Scientist: A lysine with a long, positively charged side chain sits among the loops of the site on our target, an M23 family metallopeptidase from Tenacibaculum.

The target sequence is: MKSPLQPIITRGKDATGNGWYGARRGNRKHEGVDFVGVPGQKVFACVDGRVRIGNVYAYSTKMKLVELKNNTYKVKQMYVQPTVKNGQMVKAGDVIGTLQDVATFHGSNNMKPHCHVGVWKHGLLTDPEPLIIPCSCLNV

The starting minibinder, 81 residues long, is: GVVTQDIPVFLSGEFVNVKFVIPYEEDKIIKKTFYIKVKGVKYRIEQINKLIGDEVYVSARIYNAKTGDLLYKIRFAVKLN

This is the structural model for those sequences.
């Protein structure tokens, strides 16, 4: 898989909790990884797949997601203003949109603008980090 | 060898271009720690650098220097000219 943003920055602790897969969220766990970026920054497709555009929240159309689906993976890339269309085929690393400002949407001074990435492998929720970031430098 | 790279990071409520000064050597992993201050808050930055082919791979972590909280994991590569 490819990173949704460059450089690769994943958020750790802030007032909303850790940004890594499995981080505690009250009675639930974080279902993806938060990739930090600058609003307006280009967002890249994590996988080859067919595009579906959706809304992150049921109550608003302002925060958008791009979902990519292939035979193995479904990947949701949240807080992305799409530059692609529903049904479009993309390759990993293609530009799919620009990063939205989720912090301003929530009126938060301490939330870090980010692209949330959720991954399902054959329909099973899976940690995106080892798929996207196979970096041996972390394990020196 | 040494290369530099600016990385935009959200610190103390604003985006800051953190300047990485990145030493590297053939067949060695180089570790370096440096500090920055943004609006009175001190951050500790650890980098682990490895030359692979013609690129220097950097794995970095940013901590709040006072609390020890890990705030970011950062990974990038710098292509040598």
């Amino acid at each position: 898989m490819k990173s949704p943003l460059q450089p690769i920055i994943t958020r750790g602790k802030d007032a909303t909790g850790n940004g890594w897969y499995g981080a505690r969220r009250g009675n639930r766990k974080h279902e993806g990884v938060d990739f930090v970026g600058v609003p307006g920054q280009k967002v890249f497709a994590c996988v080859d797949g067919r595009v579906r555009i959706g809304n992150v929240y049921a109550y608003s159309t302002k925060m958008k997601l791009v979902e990519l689906k292939n035979n193995t993976y479904k990947v949701k890339q949240m807080y992305v203003q799409p530059t692609v269309k529903n049904g479009q085929m993309v390759k990993a690393g293609d530009v799919i949109g620009t990063l939205q400002d989720v912090a301003t949407f929530h009126g938060s001074n301490n939330m870090k603008p980010h692209c949330h990435v959720g991954v399902w492998k054959h329909g099973l929720l899976t940690d995106p980090e080892p798929l996207i970031i196979p970096c041996s430098c972390l394990n020196v | 060898g040494v290369v530099t790279q600016d990385i935009p990071v959200f610190l103390s409520g604003e985006f800051v271009n953190v300047k990485f000064v990145i030493p590297y050597e053939e067949d060695k992993i180089i570790k370096k720690t440096f500090y920055i201050k943004v609006k009175g808050v001190k951050y500790r930055i650890e980098q682990i650098n490895k030359l692979i082919g013609d690129e220097v791979y950097v794995s970095a972590r940013i901590y709040n220097a006072k609390t020890g909280d890990l705030l970011y994991k950062i990974r990038f590569a710098v292509k040598l000219n």

How do they meet?

Colleague: That lysine, target Lys112, lies against binder Phe10 and Tyr72. The binder's sixth strand and preceding loop form backbone hydrogen bonds with target Ile8, Thr10, Gly12 and Lys13, while binder Phe15 covers a patch around target Val38. All structures and binding effects here are computed, not measured, and may be mistaken.

Scientist: What do p.Ile74Tyr and p.Arg75Val do in the binder's sixth strand?

Colleague: Predicted binding is greatly reduced. Binder Ile74 originally touches target Ile9, and binder Arg75 pairs with target Ile8 and rests against Ile133 and Leu138. The mutant cannot be placed reliably, and neither mutation can be singled out.

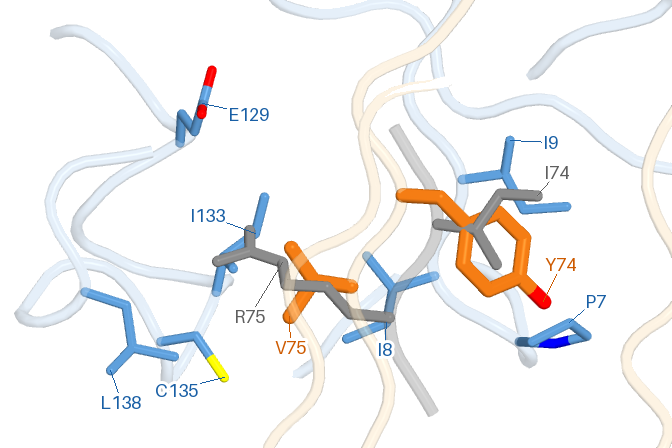
The p.Ile74Tyr and p.Arg75Val sites near target Ile8, Ile9, Ile133 and Leu138, with old side chains gray, new ones orange and target residues blue. These views use one predicted model apiece and draw its polar contacts as dashes; some don't hold up in repeat predictions, and the text doesn't count them.

Scientist: And p.Ala77Val, further along that strand?

Colleague: It is predicted to be beneficial, and is kept. Alanine has no steady contact, whereas valine reaches target Pro134, Cys135 and Ser136, so extra nonpolar bulk probably helps. The binder also shifts, its Arg75 gaining hydrogen bonds to the target backbone and its Lys73 losing a salt bridge to target Glu129.

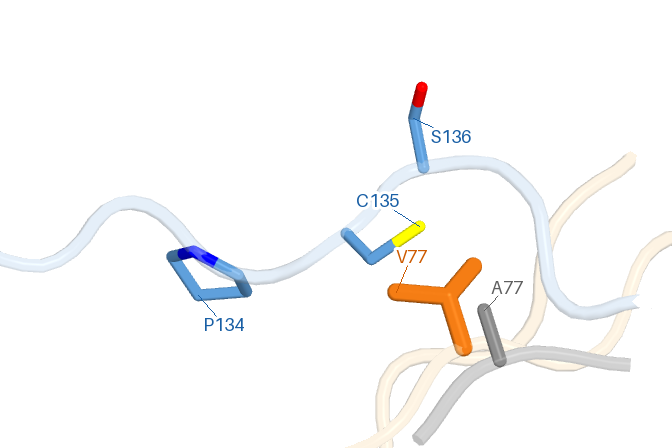
The p.Ala77Val site with target Pro134, Cys135 and Ser136.

Scientist: What about p.Phe15Asn in the second strand?

Colleague: Predicted binding is essentially unchanged. The small, polar asparagine gives up the ring's contact with target Val38, and the contacts don't explain why that is tolerated. Phenylalanine stays.

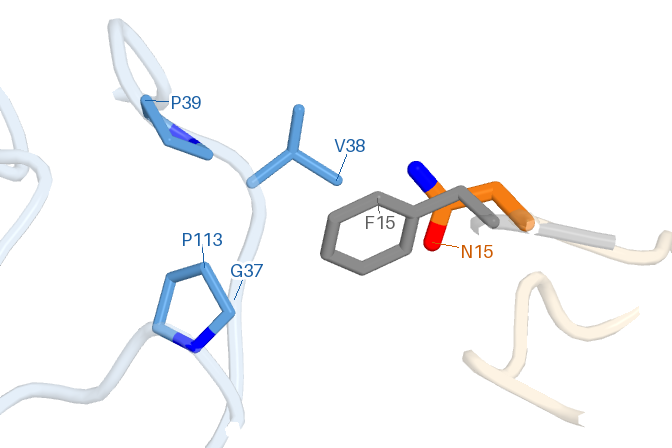
The p.Phe15Asn site with target Gly37, Val38, Pro39 and Pro113.

Scientist: How does p.Lys73Gln fare in the sixth strand?

Colleague: It is predicted to be strongly deleterious. The lysine pairs with the backbone of target Thr10 and lies against target Trp20; with glutamine, no dependable binding arrangement emerges. A positive charge near target Glu129 may matter even without a steady salt bridge.

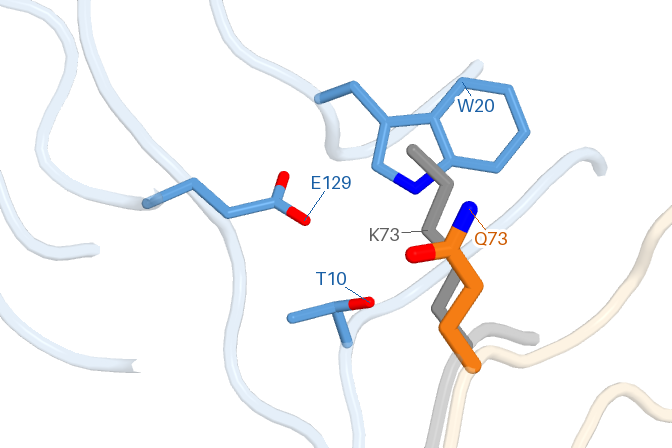
The p.Lys73Gln site with target Thr10, Trp20 and Glu129.

Scientist: And p.Lys31Glu with p.Ile48Thr, in the third and fourth strands?

Colleague: The pair is predicted to be neutral and is not retained. Neither position steadily touches the target in the best design so far or in the mutant, which probably explains the tolerance.

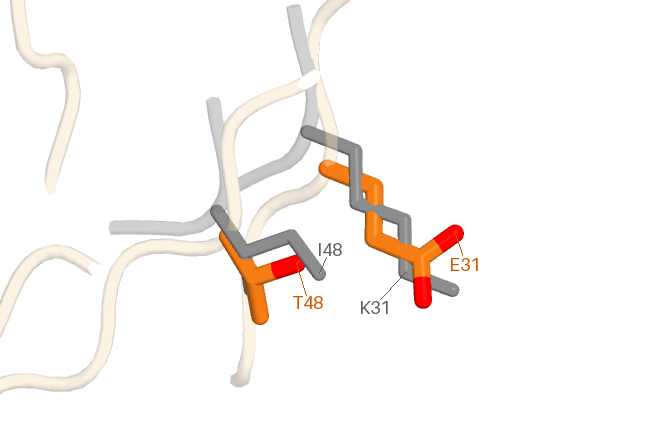
The binder's p.Lys31Glu and p.Ile48Thr sites, with no target residue close enough to draw.

Scientist: What follows from p.Leu70Phe in the loop and p.Tyr72His in the sixth strand?

Colleague: Predicted binding is improved, and both carry forward. Binder Phe70 keeps the backbone bond to target Lys13 but rests on target Gly12 instead of Trp20; a flat ring may suit glycine's exposed backbone. The smaller histidine retains target Ile9 and Lys112 while releasing Arg11 and Val36. Binder Phe10 also gains target Met111, and binder Leu71 a backbone hydrogen bond to target Lys112. This design cannot divide the credit.

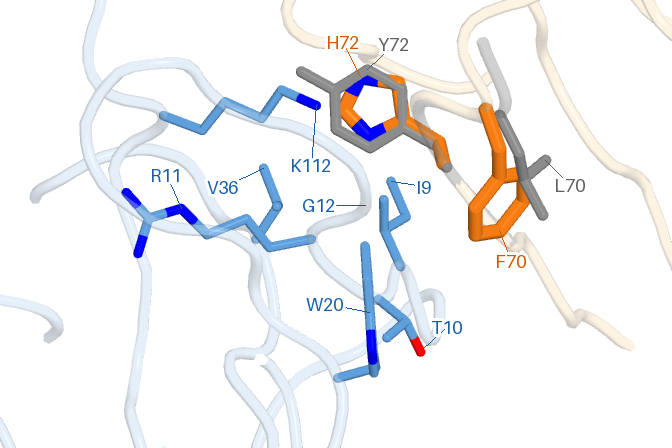
The p.Leu70Phe and p.Tyr72His sites with target Ile9, Gly12, Trp20 and Lys112.

Scientist: What does p.Ile7Phe do in the first strand?

Colleague: Predicted binding is sharply reduced. Both side chains touch target Pro7, but binder Phe10 loses target Met111 and Pro113 as neighboring contacts rearrange. The bulkier ring may disturb that packing.

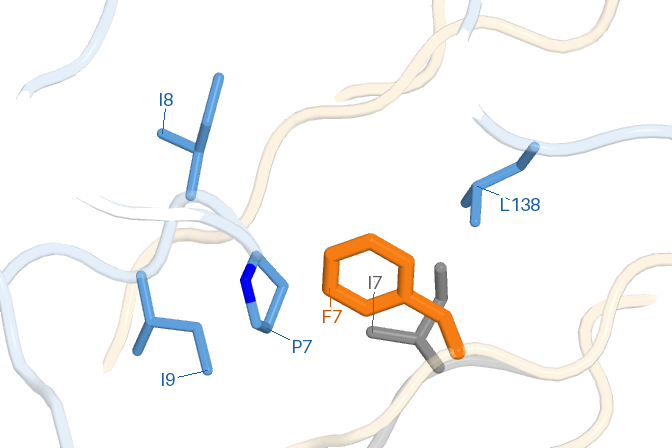
The p.Ile7Phe site near target Pro7, Ile8 and Ile9, with the old binder laid onto the new pose.

Scientist: And p.Phe15Met together with p.Ile74Ala?

Colleague: They are predicted to be strongly deleterious. Binder Phe15 now spans target Val36, Gly37, Val38 and Pro113, of which methionine keeps only Val38. Alanine merely grazes target Ile8 and Ile9, where isoleucine sits against Ile9. Thinner hydrophobic packing at either position could be responsible.

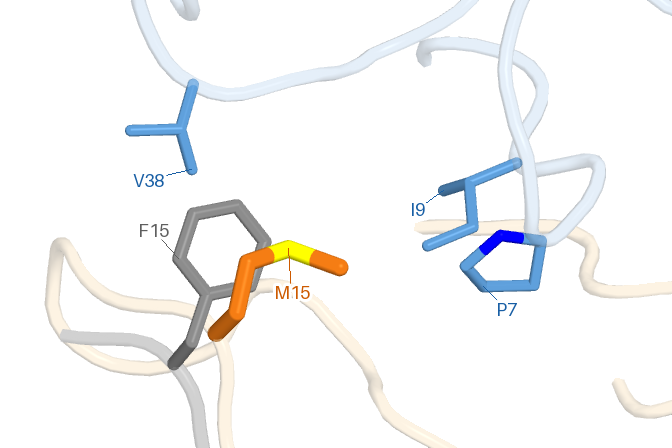
The p.Phe15Met site near target Pro7, Ile9 and Val38, with the old binder laid onto the new pose.

Scientist: What about p.Glu55Asp in the fifth strand?

Colleague: Predicted binding is reduced. Glutamate hydrogen-bonds to target Ser136, while aspartate, one carbon shorter, hardly reaches it. Binder Phe10 also loses target Met111, so the cost may not be purely local.

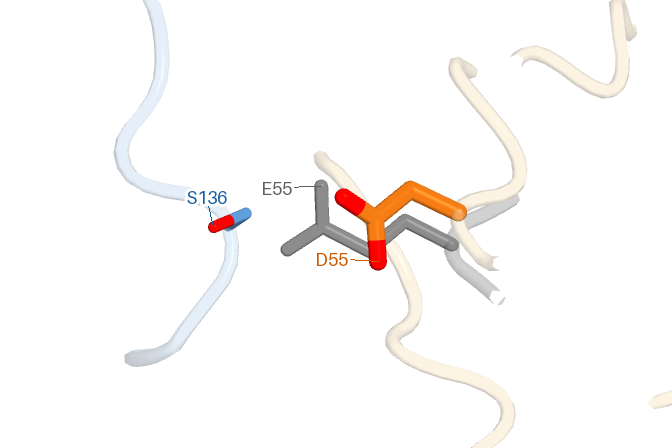
The p.Glu55Asp site with target Ser136.

Scientist: How about p.Phe15Met with p.Asn81Phe, at the binder's C-terminus?

Colleague: Predicted binding is greatly reduced, and the binder's placement becomes uncertain. Removing the ring from the target's Val38 patch is a plausible cause, since binder Asn81 has no steady contact, but the new terminal phenylalanine could contribute.

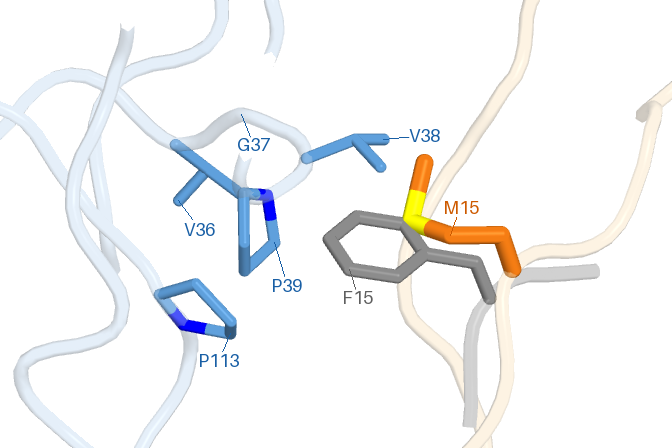
The p.Phe15Met site with target Val36, Gly37, Val38, Pro39 and Pro113.

Scientist: And p.Glu55Gln with p.Phe70Leu?

Colleague: This combination is predicted to be deleterious. Glutamine loses the hydrogen bond to target Ser136, and leucine trades target Gly12 for Trp20 while keeping its backbone bond. Either change might account for it.

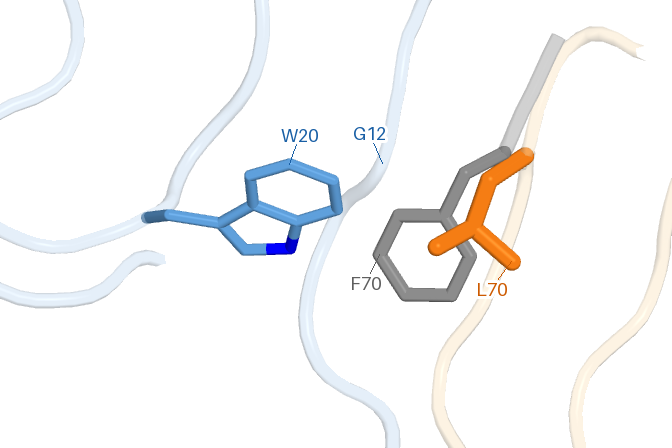
The p.Phe70Leu site with target Gly12 and Trp20.

Scientist: What happens with p.Leu71Lys in the sixth strand and p.Leu80Glu in the tail?

Colleague: They are predicted to be strongly deleterious, leaving no reliable fit. Binder Leu71 bonds through its backbone to target Gly12 and Lys112, whereas binder Leu80 has no steady partner. Repulsion between the new lysine and target Lys112 is plausible, though the tail mutation cannot be excluded.

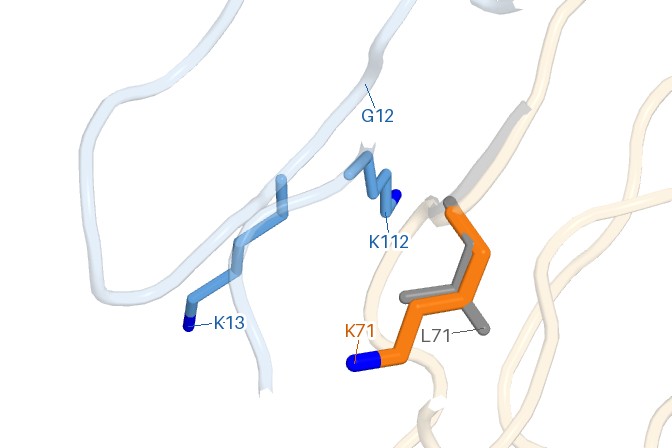
The p.Leu71Lys site near target Gly12, Lys13 and Lys112, with the variant laid onto the earlier design's pose.

Scientist: And p.Leu71Glu alone?

Colleague: Predicted binding is improved, making this the best design so far. Glutamate preserves both backbone bonds and adds a salt bridge to target Lys112. Charge complementarity would fit both substitutions at this position. Next door, binder His72 gains a hydrogen bond to the backbone of target Thr10 and contact with target Val36.

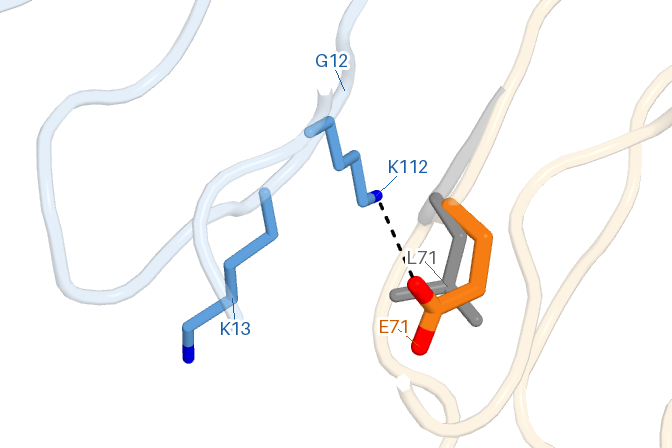
The p.Leu71Glu site with target Gly12, Lys13 and Lys112.

Scientist: What if p.Phe70Leu and p.His72Tyr restore the original neighbors?

Colleague: Predicted binding is greatly reduced. Leucine leaves target Gly12, and although tyrosine hydrogen-bonds to target Lys112, it lacks histidine's bond to target Thr10. The binder shifts, and its Glu71 loses the backbone bond to target Lys112. The new bond apparently cannot offset these losses.

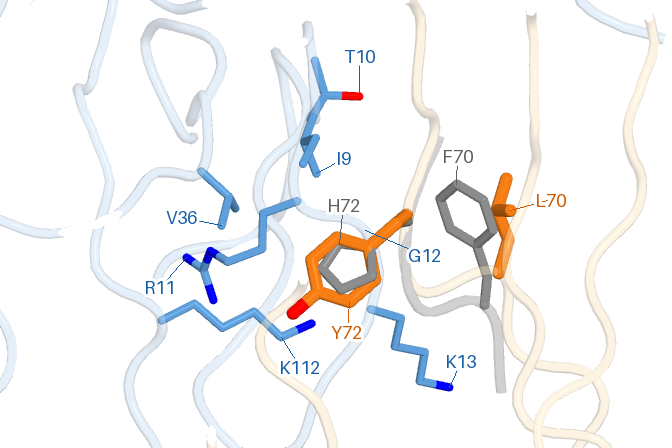
The p.Phe70Leu and p.His72Tyr sites with target Thr10, Gly12, Val36 and Lys112.

Scientist: How do p.Ala60Ile, in the fifth strand, and p.Lys73Arg fare?

Colleague: The pair is predicted to be beneficial, and both are kept. Arginine retains the hydrogen bonds to target Thr10 and the salt bridge to target Glu129 that lysine makes at this stage, and adds packing against target Thr10 and Ile133. The binder shifts, its Arg75 gaining target Ile133 and Pro134 and its Glu55 losing target Ser136. Arginine's larger charged group may help, but binder Ile60, though without a steady target contact, could act through the fold.

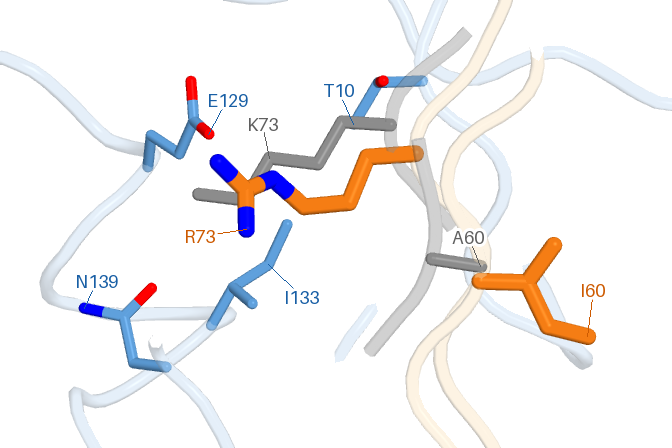
The p.Ala60Ile and p.Lys73Arg sites with target Thr10, Glu129 and Ile133.

Scientist: What about p.Phe15Trp with p.Glu55Lys?

Colleague: Predicted binding is reduced. Tryptophan covers most of phenylalanine's patch but misses target Pro39, perhaps because the larger ring fits less neatly. Binder position 55 has no steady contact with either charge.

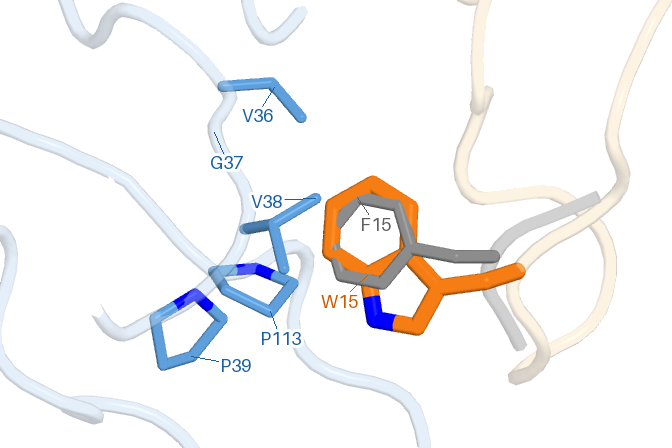
The p.Phe15Trp site with target Val36, Val38, Pro39 and Pro113.

Scientist: And p.Phe70Leu by itself?

Colleague: It is predicted to be strongly deleterious. The backbone bond to target Lys13 survives, but packing against target Gly12 disappears, as does binder His72's bond to target Thr10. This isolates the ring's contribution and suggests that it helps seat the adjoining strand.

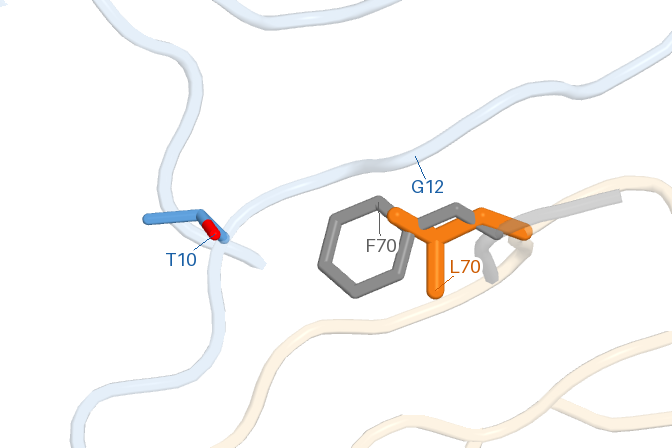
The p.Phe70Leu site with target Thr10 and Gly12.

Scientist: What does p.Phe15Trp do alone?

Colleague: Predicted binding is greatly reduced. Target Pro39 is again uncovered, binder Phe10 loses target Met111, and binder Arg73 loses target Ile133, suggesting that the extra bulk unsettles the wider interface. The contacts don't explain the milder loss alongside p.Glu55Lys.

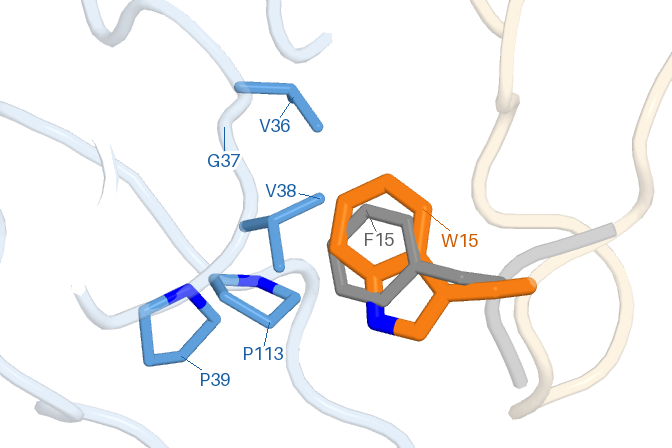
The p.Phe15Trp site with target Val36, Gly37, Val38, Pro39 and Pro113.

Scientist: Which design is best overall?

Colleague: The one combining p.Ala60Ile, p.Leu70Phe, p.Leu71Glu, p.Tyr72His, p.Lys73Arg and p.Ala77Val. Its predicted binding is greatly improved over the start, and its interface is confidently modelled.

Its sequence is: GVVTQDIPVFLSGEFVNVKFVIPYEEDKIIKKTFYIKVKGVKYRIEQINKLIGDEVYVSIRIYNAKTGDFEHRIRFVVKLN

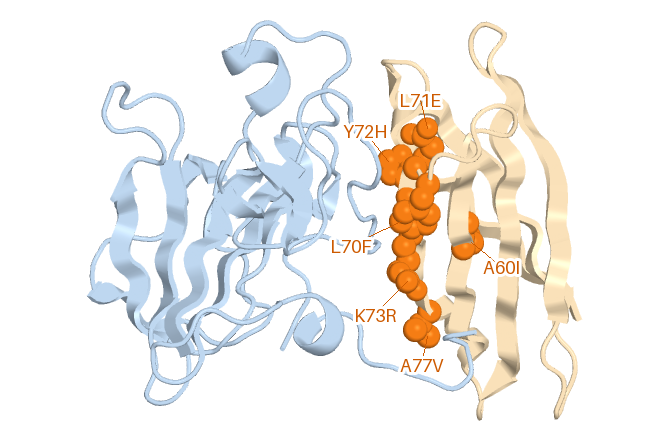
The whole final complex, with the target pale blue, the binder pale orange and side chains that differ from the start as orange spheres.

Scientist: So what does this target want from a binder?

Colleague: The predictions favor backbone pairing along target Ile8 to Lys13, supported by complementary charges: binder Glu71 for target Lys112, and binder Arg73 for target Glu129. They also favor binder Phe70 over target Gly12, accompanied by binder His72, whose separate contribution is unknown. Binder Ile74 and Arg75 continue the pairing strand, against target Ile9 and Ile8. Binder Val77 helps when introduced, although it has no steady contact in the final complex.

Beside that strand, the predictions favor moderately sized hydrophobic groups: binder Ile7 on target Pro7, binder Phe10 on target Met111 to Pro113, and binder Phe15 across target Val36 to Pro39, although asparagine is tolerated there early on. In the binder, they argue against extra bulk at 7 or 15, leucine at 70, losing the positive charge at 73 and, less certainly, placing one at 71.